Designing a minibinder for a Burkholderiales PIN domain

A tyrosine in a loop between helices was the landmark of this site, touched by both helices of the starting binder. It belonged to our target, a PIN domain-containing protein from Burkholderiales. All the structures and binding effects that follow were inferred by computation, and none was observed in an experiment.

Target sequence: MTSPLLRPALCVLDTQVLLDWALFDDPRVRPWAEAIQRGSVRWIYCAAMQVEALRVVHYPALARRFDPQASADKLADCFARWGQCCATPPTQHCLVCADPDDQMFLDLALAQHAANLLSRDRAVLQLARRARPLGLHIGPPESASAPG

Starting binder, 63 residues: ETKKEELYARMLRLIREWLEYVAENDASPSEMELMLYILLKIFSEDIAEFENDEDDDDDEDDD

Here is the predicted structure of the unmutated complex.
Amino acid sequence: MTSPLLRPALCVLDTQVLLDWALFDDPRVRPWAEAIQRGSVRWIYCAAMQVEALRVVHYPALARRFDPQASADKLADCFARWGQCCATPPTQHCLVCADPDDQMFLDLALAQHAANLLSRDRAVLQLARRARPLGLHIGPPESASAPG
Amino acid sequence: ETKKEELYARMLRLIREWLEYVAENDASPSEMELMLYILLKIFSEDIAEFENDEDDDDDEDDD
């Protein structure tokens, strides 16, 4: 694929994985977080993904664990410093998720030719086999080595 | 014992709040799964914290 010297491969994170990185500091995502921060892989997102993440900090259990404004600030900083915002992708008919709320992650990954979609969501993970011939690895962060 | 009872009470409260939110907001299956994942993360932290306290807790007096 693309070498780090020419241009980094792209990855998409679902909301669960982003929360693991930005709020929970989960060690399973740390190799990918470090790769994103050093530029070995480029994390891409679209506006709808940002909207979902900023809404989720208000869920009761999360709001009890973390102050919602502090969480929103951390997530906004994370998007601004480490993410690349892309235009809303067209719907990708070759991979249709059973849950339409998750379709945007697949659409962006396919439209931008991302190498990895990092996810723990069952509806997204069910597409992993079908994604492989399209050049897209779908799985949780620990299922693949983070680039260099 | 009292620390274990406090852990169970916290878990029950979080589960009740989750069910109430799901019912009040007509949450989609994807929203329910995301919320459940968040609950799992918090429970895992609480359980790990409880285990650490039990390892360090050889206190004689709780009166």
């Amino acid at each position: 694929m693309t070498s780090p010297l020419l241009r980094p491969a792209l990855c998409v994170l679902d909301t669960q994985v982003l929360l693991d990185w930005a709020l929970f500091d989960d060690p399973r995502v740390r190799p990918w977080a470090e790769a994103i921060q050093r530029g070995s892989v480029r994390w891409i997102y679209c506006a709808a993904m940002q909207v979902e993440a900023l809404r989720v900090v208000h869920y009761p259990a999360l709001a009890r664990r973390f102050d919602p404004q502090a969480s929103a600030d951390k997530l906004a900083d994370c998007f601004a410093r480490w993410g690349q915002c892309c235009a809303t992708p067209p719907t990708q008919h070759c991979l249709v998720c059973a849950d339409p709320d998750d379709q945007m992650f697949l659409d962006l990954a396919l439209a931008q030719h991302a190498a990895n979609l990092l996810s723990r969501d069952r509806a997204v993970l069910q597409l992993a086999r079908r994604a492989r011939p399209l050049g897209l690895h779908i799985g949780p962060p620990e299922s693949a080595s983070a680039p260099g | 014992e009292t620390k274990k009872e406090e852990l169970y009470a916290r878990m029950l409260r979080l589960i009740r709040e989750w069910l109430e939110y799901v019912a009040e907001n007509d949450a989609s299956p994807s929203e329910m799964e995301l919320m459940l994942y968040i609950l799992l993360k918090i429970f895992s932290e609480d359980i790990a914290e409880f285990e650490n306290d039990e390892d360090d807790d050889d206190d004689e007096d709780d009166d």

That landmark was the target's Tyr59. The binder's second helix ran past it and supplied most of the interface, while its first helix lay along target residues Pro60, Ala61 and Arg64. Each candidate carried a mutation in the binder and was compared with the parent sequence, the best design up to that point.

1. We began with Glu31Ala, in the second helix, where the glutamate only grazed the target's Arg55 and Tyr59. Predicted affinity was essentially unchanged, so the parent sequence stayed. Alanine made no lasting contact, and nearby packing shifted a little. The glutamate apparently contributed little in this background.

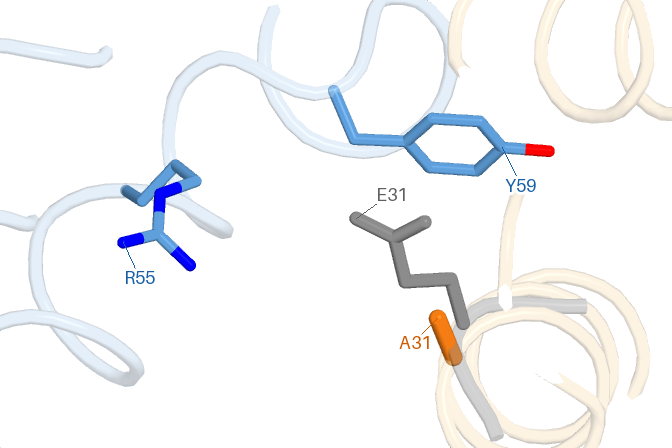
Glu31Ala beside target Arg55 and Tyr59, with the old side chain in gray, the new one in orange and the target's residues in blue. Only one of the repeated predictions is pictured each time, with dashes for its possible hydrogen bonds; the text follows the consensus of the predictions, so the two can differ.

2. Arg13Gly removed a first-helix side chain whose positive charge sat near that of the target's Arg64. The predicted effect was neutral, and the mutation was not kept. Glycine had no stable contact, although binder Glu31 gained a hydrogen bond to target Tyr59. Any relief from repulsion may have been small, or offset by glycine's poor fit in a helix.

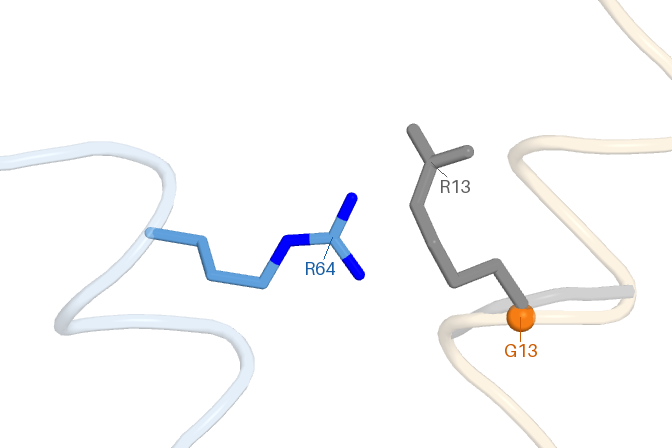
Arg13Gly shown with the target's Arg64.

3. Ile42Ala shortened a second-helix residue that rested against the target's Phe24, Ala61 and Arg65. This candidate underperformed in silico and was dropped. It could not be placed reliably on the target, so its contacts were uncertain. A plausible reading is that a methyl group was too small to fill the hydrophobic space isoleucine had occupied.

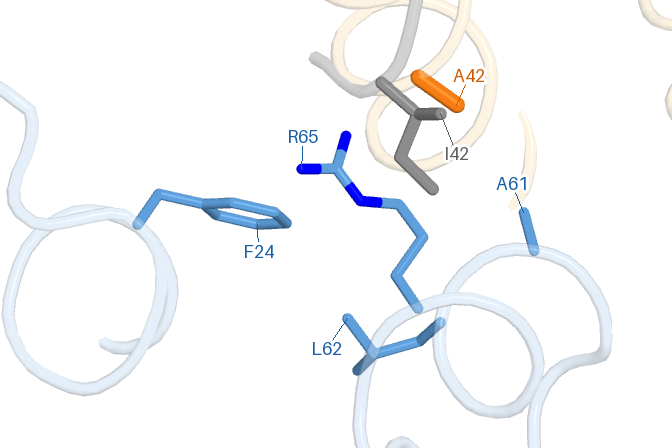
Ile42Ala with target residues Phe24, Ala61, Leu62 and Arg65.

4. Next came Ser30Arg, near the start of the second helix. Serine lay against the target's Asp99 and Asp101, with a backbone hydrogen bond to Asp99 and a hydrogen bond to Asp102. Predicted affinity rose sharply, and this became the parent sequence. Arginine formed salt bridges with target Asp14, Glu52, Asp102 and Asp121, hydrogen-bonded to Thr15, and pressed against Asp101 and Phe105. Its long arm and broad, positive guanidinium group probably let it engage an acidic pocket whose edge was all that serine had reached.

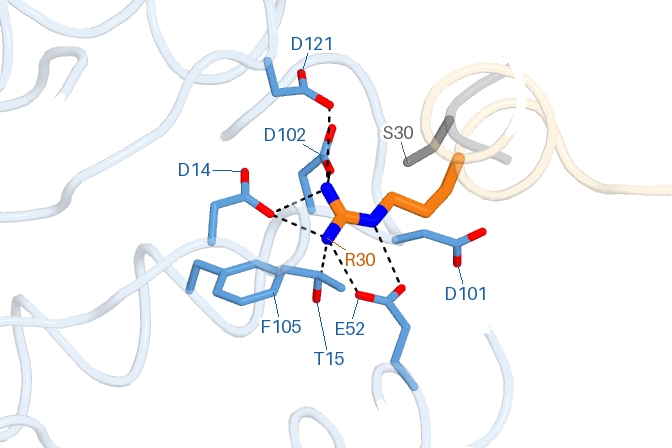
Ser30Arg among target residues Asp14, Thr15, Glu52, Asp101, Asp102, Phe105 and Asp121.

5. Arg30Gly took away that side chain, which had been paired with the target's acidic cluster. The modelled interaction got weaker, and arginine was retained. Glycine merely brushed target Asp99 and Asp101. Binder Leu34 and Ile42 picked up some packing, but apparently too little to replace the salt bridges.

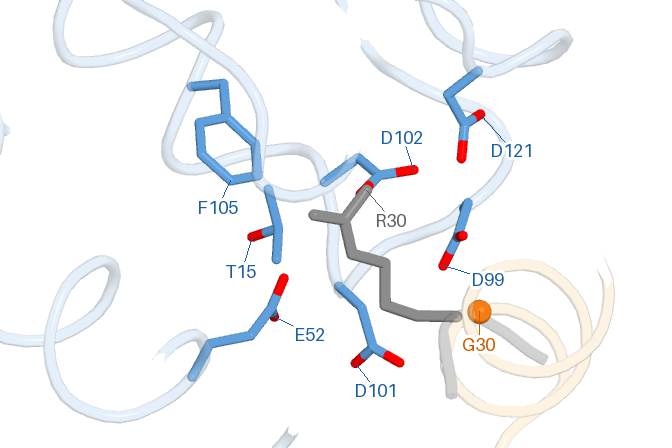
Arg30Gly with the target's Glu52, Asp99, Asp101, Asp102 and Asp121.

6. With Arg13Lys we returned to the arginine near the target's Arg64. The candidate performed about like its parent in silico and was not adopted. Lysine leaned against Arg64, still positive beside positive. As glycine had also made little difference, this position seemed tolerant.

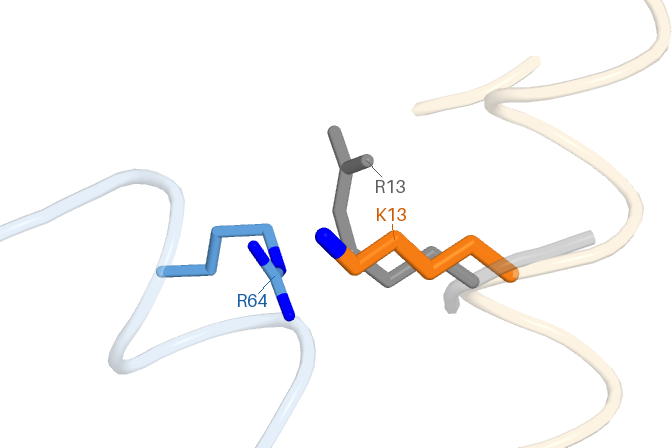
Arg13Lys next to target Arg64.

7. Glu45Asp trimmed a second-helix glutamate that touched the target's Phe24 and formed a salt bridge with Arg65. Predicted affinity held level, and the parent sequence stood. Aspartate kept the salt bridge but lost the Phe24 contact, which suggested that this bit of packing was dispensable.

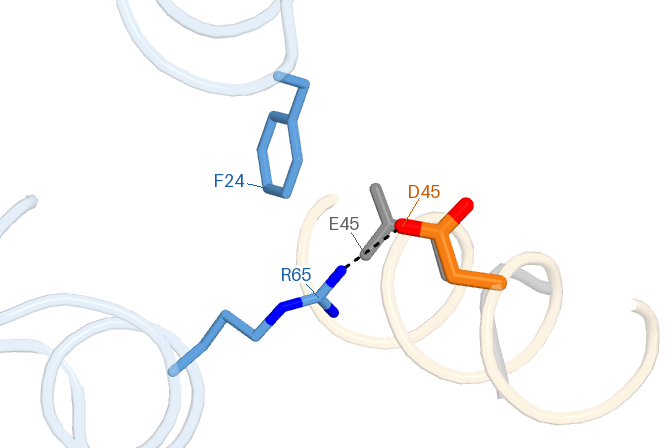
Glu45Asp with the target's Phe24 and Arg65.

8. Glu33His replaced a second-helix glutamate that lay against the target's similarly charged Asp121 and hydrogen-bonded to the backbone of Arg122. The modelled interaction was about as strong as before, so glutamate stayed. Histidine made only glancing contact with Asp121. Losing a repulsion and a hydrogen bond together may have roughly cancelled out.

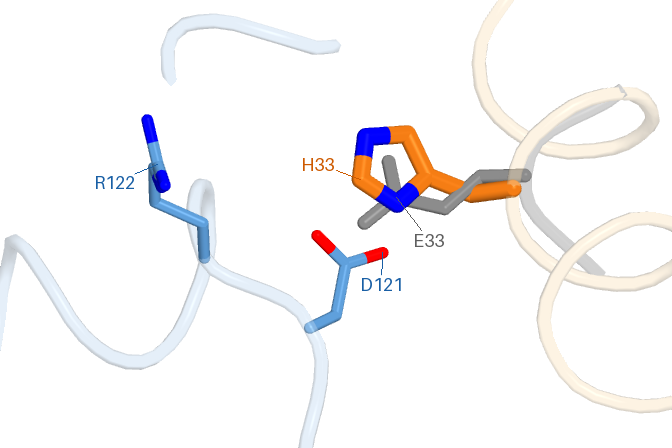
Glu33His near target Asp121 and Arg122.

9. In the first helix, Tyr21Leu exchanged a ring that rested on the target's Tyr59 and Pro60. The mutation was predicted to destabilize the complex and was discarded. Leucine held no steady contact with the target. Aromatic rings pack well against proline and against each other, and the shorter, branched leucine probably lacked the reach and flat face to do the same.

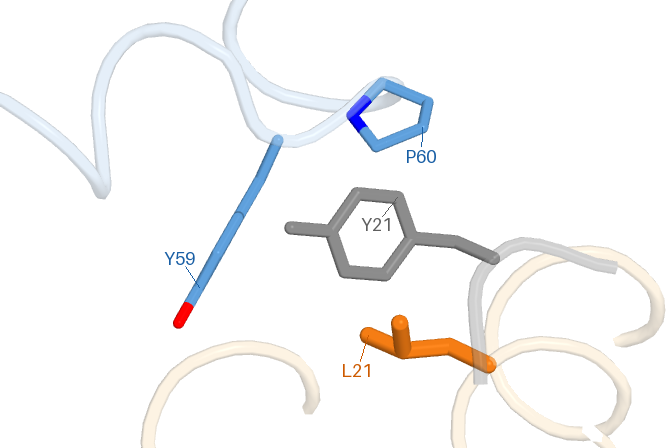
Tyr21Leu with target residues Tyr59 and Pro60.

10. Tyr37Glu altered the middle of the second helix, where tyrosine lay against the target's Gln16, Asp20 and Arg120 and hydrogen-bonded to the latter two. The predicted effect was negative, and tyrosine was kept. Glutamate touched only Gln16. Losing the ring and its hydroxyl likely explained the decline, and a negative charge near Asp20 may have added to it.

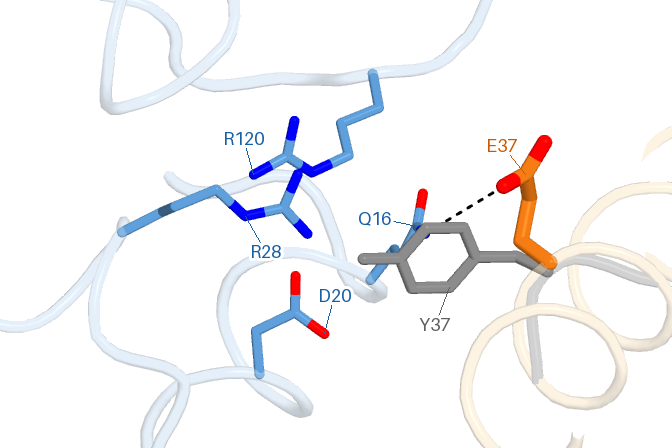
Tyr37Glu among the target's Gln16, Asp20, Arg28 and Arg120.

11. Arg30Tyr put an aromatic ring in place of the arginine that bridged the target's Asp14, Glu52, Asp102 and Asp121. Predicted affinity fell steeply, leaving the parent sequence in place. Tyrosine hydrogen-bonded to Glu52 and sat against Asp99, Asp101 and Asp102, but formed no salt bridge. Bulk without positive charge appeared to be a poor match for so many carboxylates.

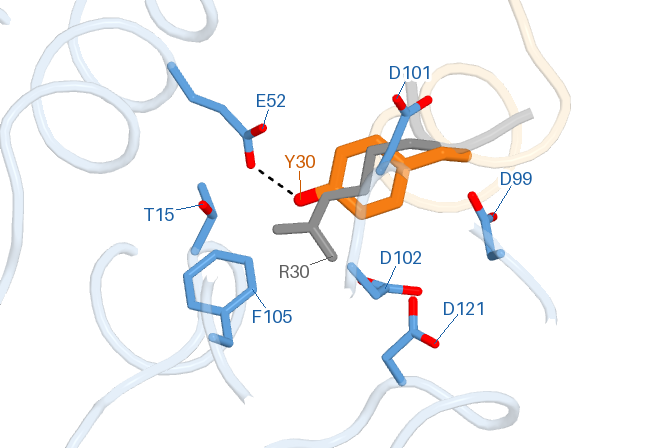
Arg30Tyr with target residues Glu52, Asp99, Asp101, Asp102 and Asp121.

12. Arg30Thr swapped the same arginine, with its salt bridges in the pocket, for a small polar residue. This candidate underperformed by a wide margin in silico and was set aside. Threonine hydrogen-bonded to target Asp99 and Asp102 and touched Asp101, much as the original serine had. It was presumably too short, and lacked the charge, to engage the rest of the pocket. The contacts did not explain why it fared worse than glycine.

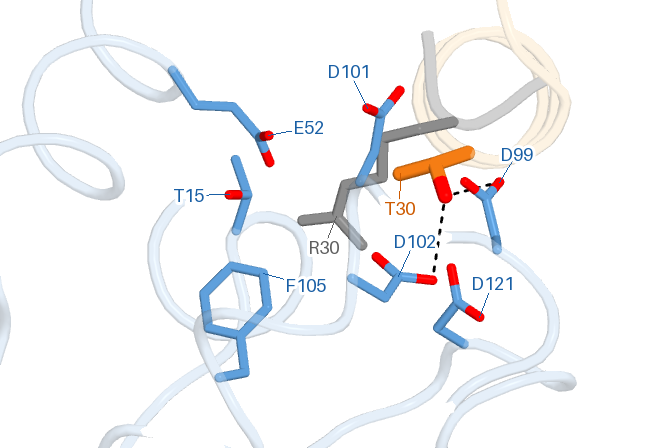
Arg30Thr with the target's Glu52, Asp99, Asp101, Asp102 and Asp121.

13. Tyr37Arg brought a positive charge to the position where tyrosine hydrogen-bonded to the target's Asp20 and Arg120. The modelled interaction weakened, and the mutation went no further. Arginine lay along Arg120 and formed a salt bridge with Asp121, but let go of Gln16 and Asp20. Binder Arg30 also lost its hydrogen bond to target Thr15. The new ion pair seemingly could not make up for the tyrosine's fit.

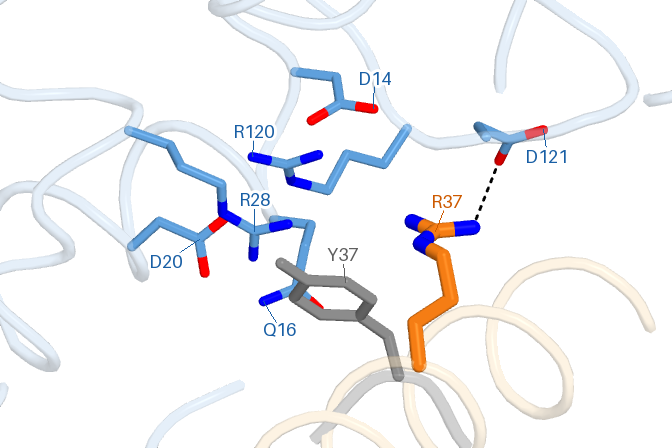
Tyr37Arg with target Gln16, Asp20, Arg120 and Asp121.

14. Arg30Lys kept the charge of the arginine that reached the target's Asp14, Glu52, Asp102 and Asp121, while changing its shape. Predicted affinity fell, so arginine remained. Lysine preserved the salt bridges to Glu52 and Asp102, but missed Asp14 and Asp121, along with Thr15 and Phe105. Its compact amino group probably could not span the pocket as a guanidinium did.

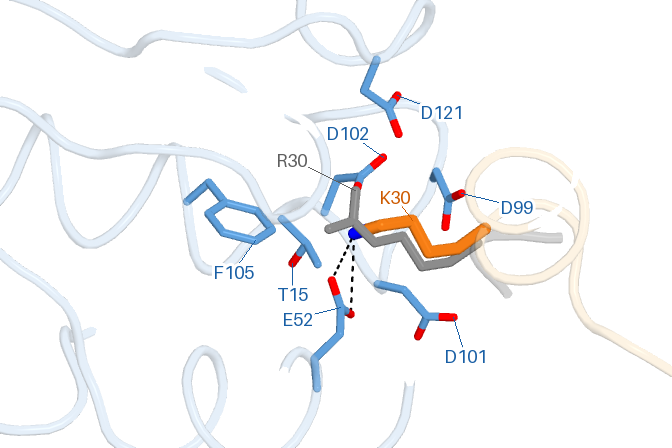
Arg30Lys among target residues Thr15, Glu52, Asp102, Phe105 and Asp121.

15. Lys41Asp reversed a charge in the second helix. Lysine had formed salt bridges with the target's Asp20 and Asp26 and touched Phe24, with Arg28 nearby. The predicted effect was negative, and the parent sequence was unchanged. Aspartate still touched Phe24 but now faced carboxylates, and binder Tyr37 lost its hydrogen bond to target Asp20. Attraction had likely turned into repulsion, unsettling a neighbor as well.

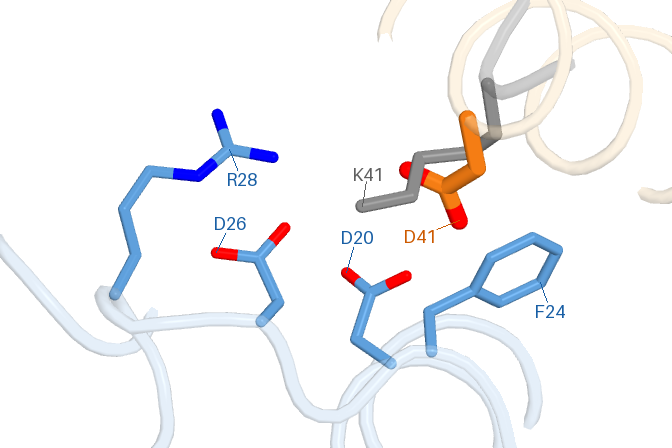
Lys41Asp with the target's Asp20, Phe24, Asp26 and Arg28.

16. Glu17Asp shortened a first-helix glutamate that lay against the target's Arg64 and made a salt bridge with it. Predicted affinity scarcely moved, and the mutation was not carried forward. Aspartate only skimmed target Pro60 and Arg64. That salt bridge apparently added little, as is common for ion pairs exposed to water.

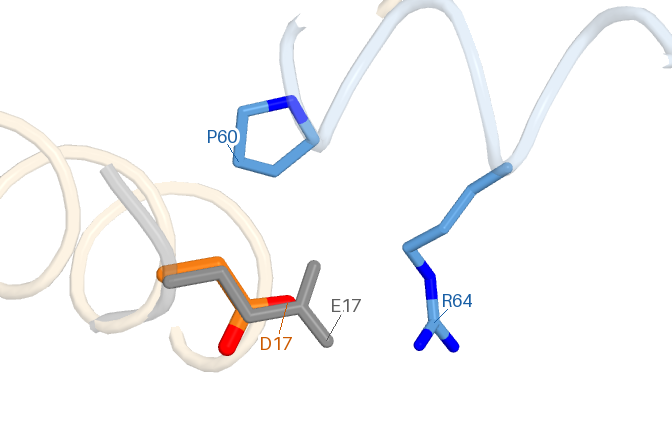
Glu17Asp beside target Pro60 and Arg64.

17. Tyr37Thr offered a hydroxyl on a short side chain in place of the ring that spanned the target's Gln16, Asp20 and Arg120. The candidate underperformed in silico and was passed over. Threonine reached only Gln16, and binder Ile38 slipped off target Ala61, as it had with glutamate and arginine at position 37. Together these variants suggested that tyrosine's ring both packed and held its hydroxyl at the right distance.

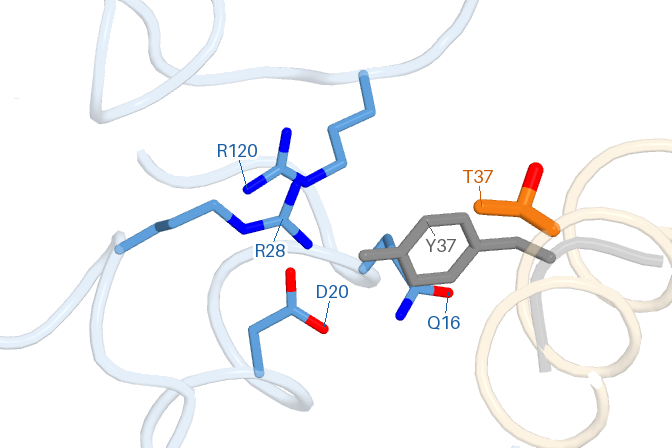
Tyr37Thr with target residues Gln16, Asp20, Arg28 and Arg120.

18. Trp18Ser replaced a bulky first-helix residue that had no persistent contact with the target. The mutation was predicted to stabilize the complex, and this candidate became the parent sequence. Serine just brushed target Pro60, while binder Leu14 gained contact with target Arg64. Those small changes did not clearly account for the result. Perhaps removing the large ring let the first helix settle more comfortably.

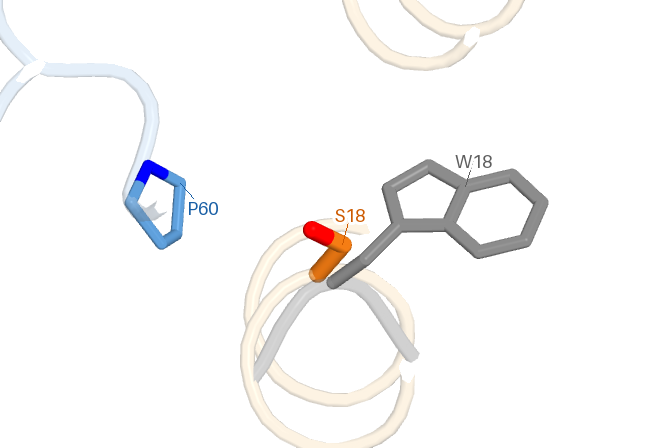
Trp18Ser near the target's Pro60.

19. Arg30Lys was then tried alongside Ser18. In this parent, arginine still formed salt bridges with the target's Asp14, Glu52, Asp102 and Asp121. The modelled interaction got weaker, and arginine stayed. Lysine once more paired only with Glu52 and Asp102 and lost contact with Phe105. Seeing this in both backgrounds strengthened the inference that shape mattered as well as charge.

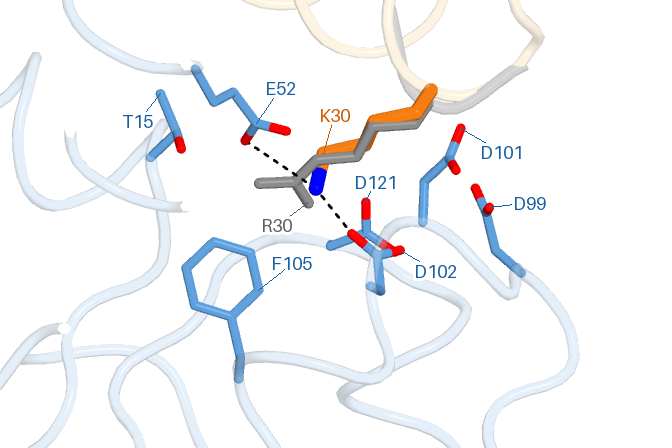
Arg30Lys in the Ser18 background, with target Glu52, Asp102, Phe105 and Asp121.

The best design overall was candidate 18, carrying Ser30Arg and Trp18Ser. It far outperformed the starting binder in silico, and its interface was predicted with confidence.

Final binder: ETKKEELYARMLRLIRESLEYVAENDASPREMELMLYILLKIFSEDIAEFENDEDDDDDEDDD

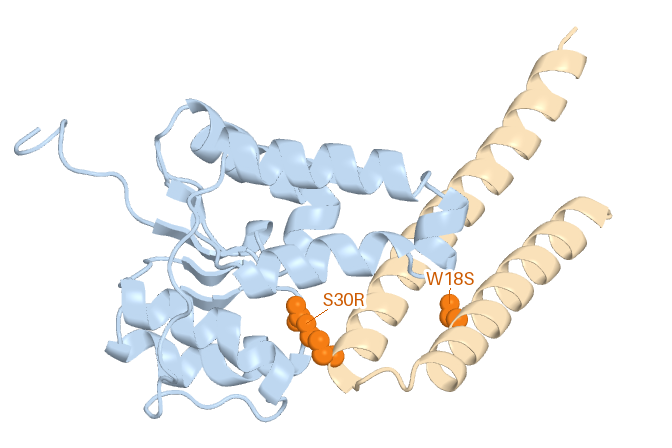
The final complex, with the target in pale blue, the binder in pale orange and the mutated side chains, Ser18 and Arg30, as orange spheres.

So what did this target want? Above all, the predictions favored arginine at binder position 30, reaching into the target pocket of Asp14, Glu52, Asp102 and Asp121. Small, neutral and aromatic residues fell short there, and so did lysine. Farther along that helix, they favored tyrosine at 37, hydrogen-bonded to target Asp20 and Arg120, and a positive residue at 41, facing target Asp20 and Asp26.

The models also favored hydrophobic packing, with binder Tyr21 against target Tyr59 and Pro60 and, on less certain structural evidence, a side chain of isoleucine's bulk at 42 beside target Phe24. Binder Leu34, Met35 and Ile38 contributed packing too, but were never mutated. At 18, serine was preferred to tryptophan, for reasons that remained unclear, while positions 13, 17, 31, 33 and 45 tolerated the substitutions tried. The changes to avoid, by these predictions, were giving up the guanidinium at 30, replacing either interface tyrosine, shrinking Ile42, and putting an acid at 41.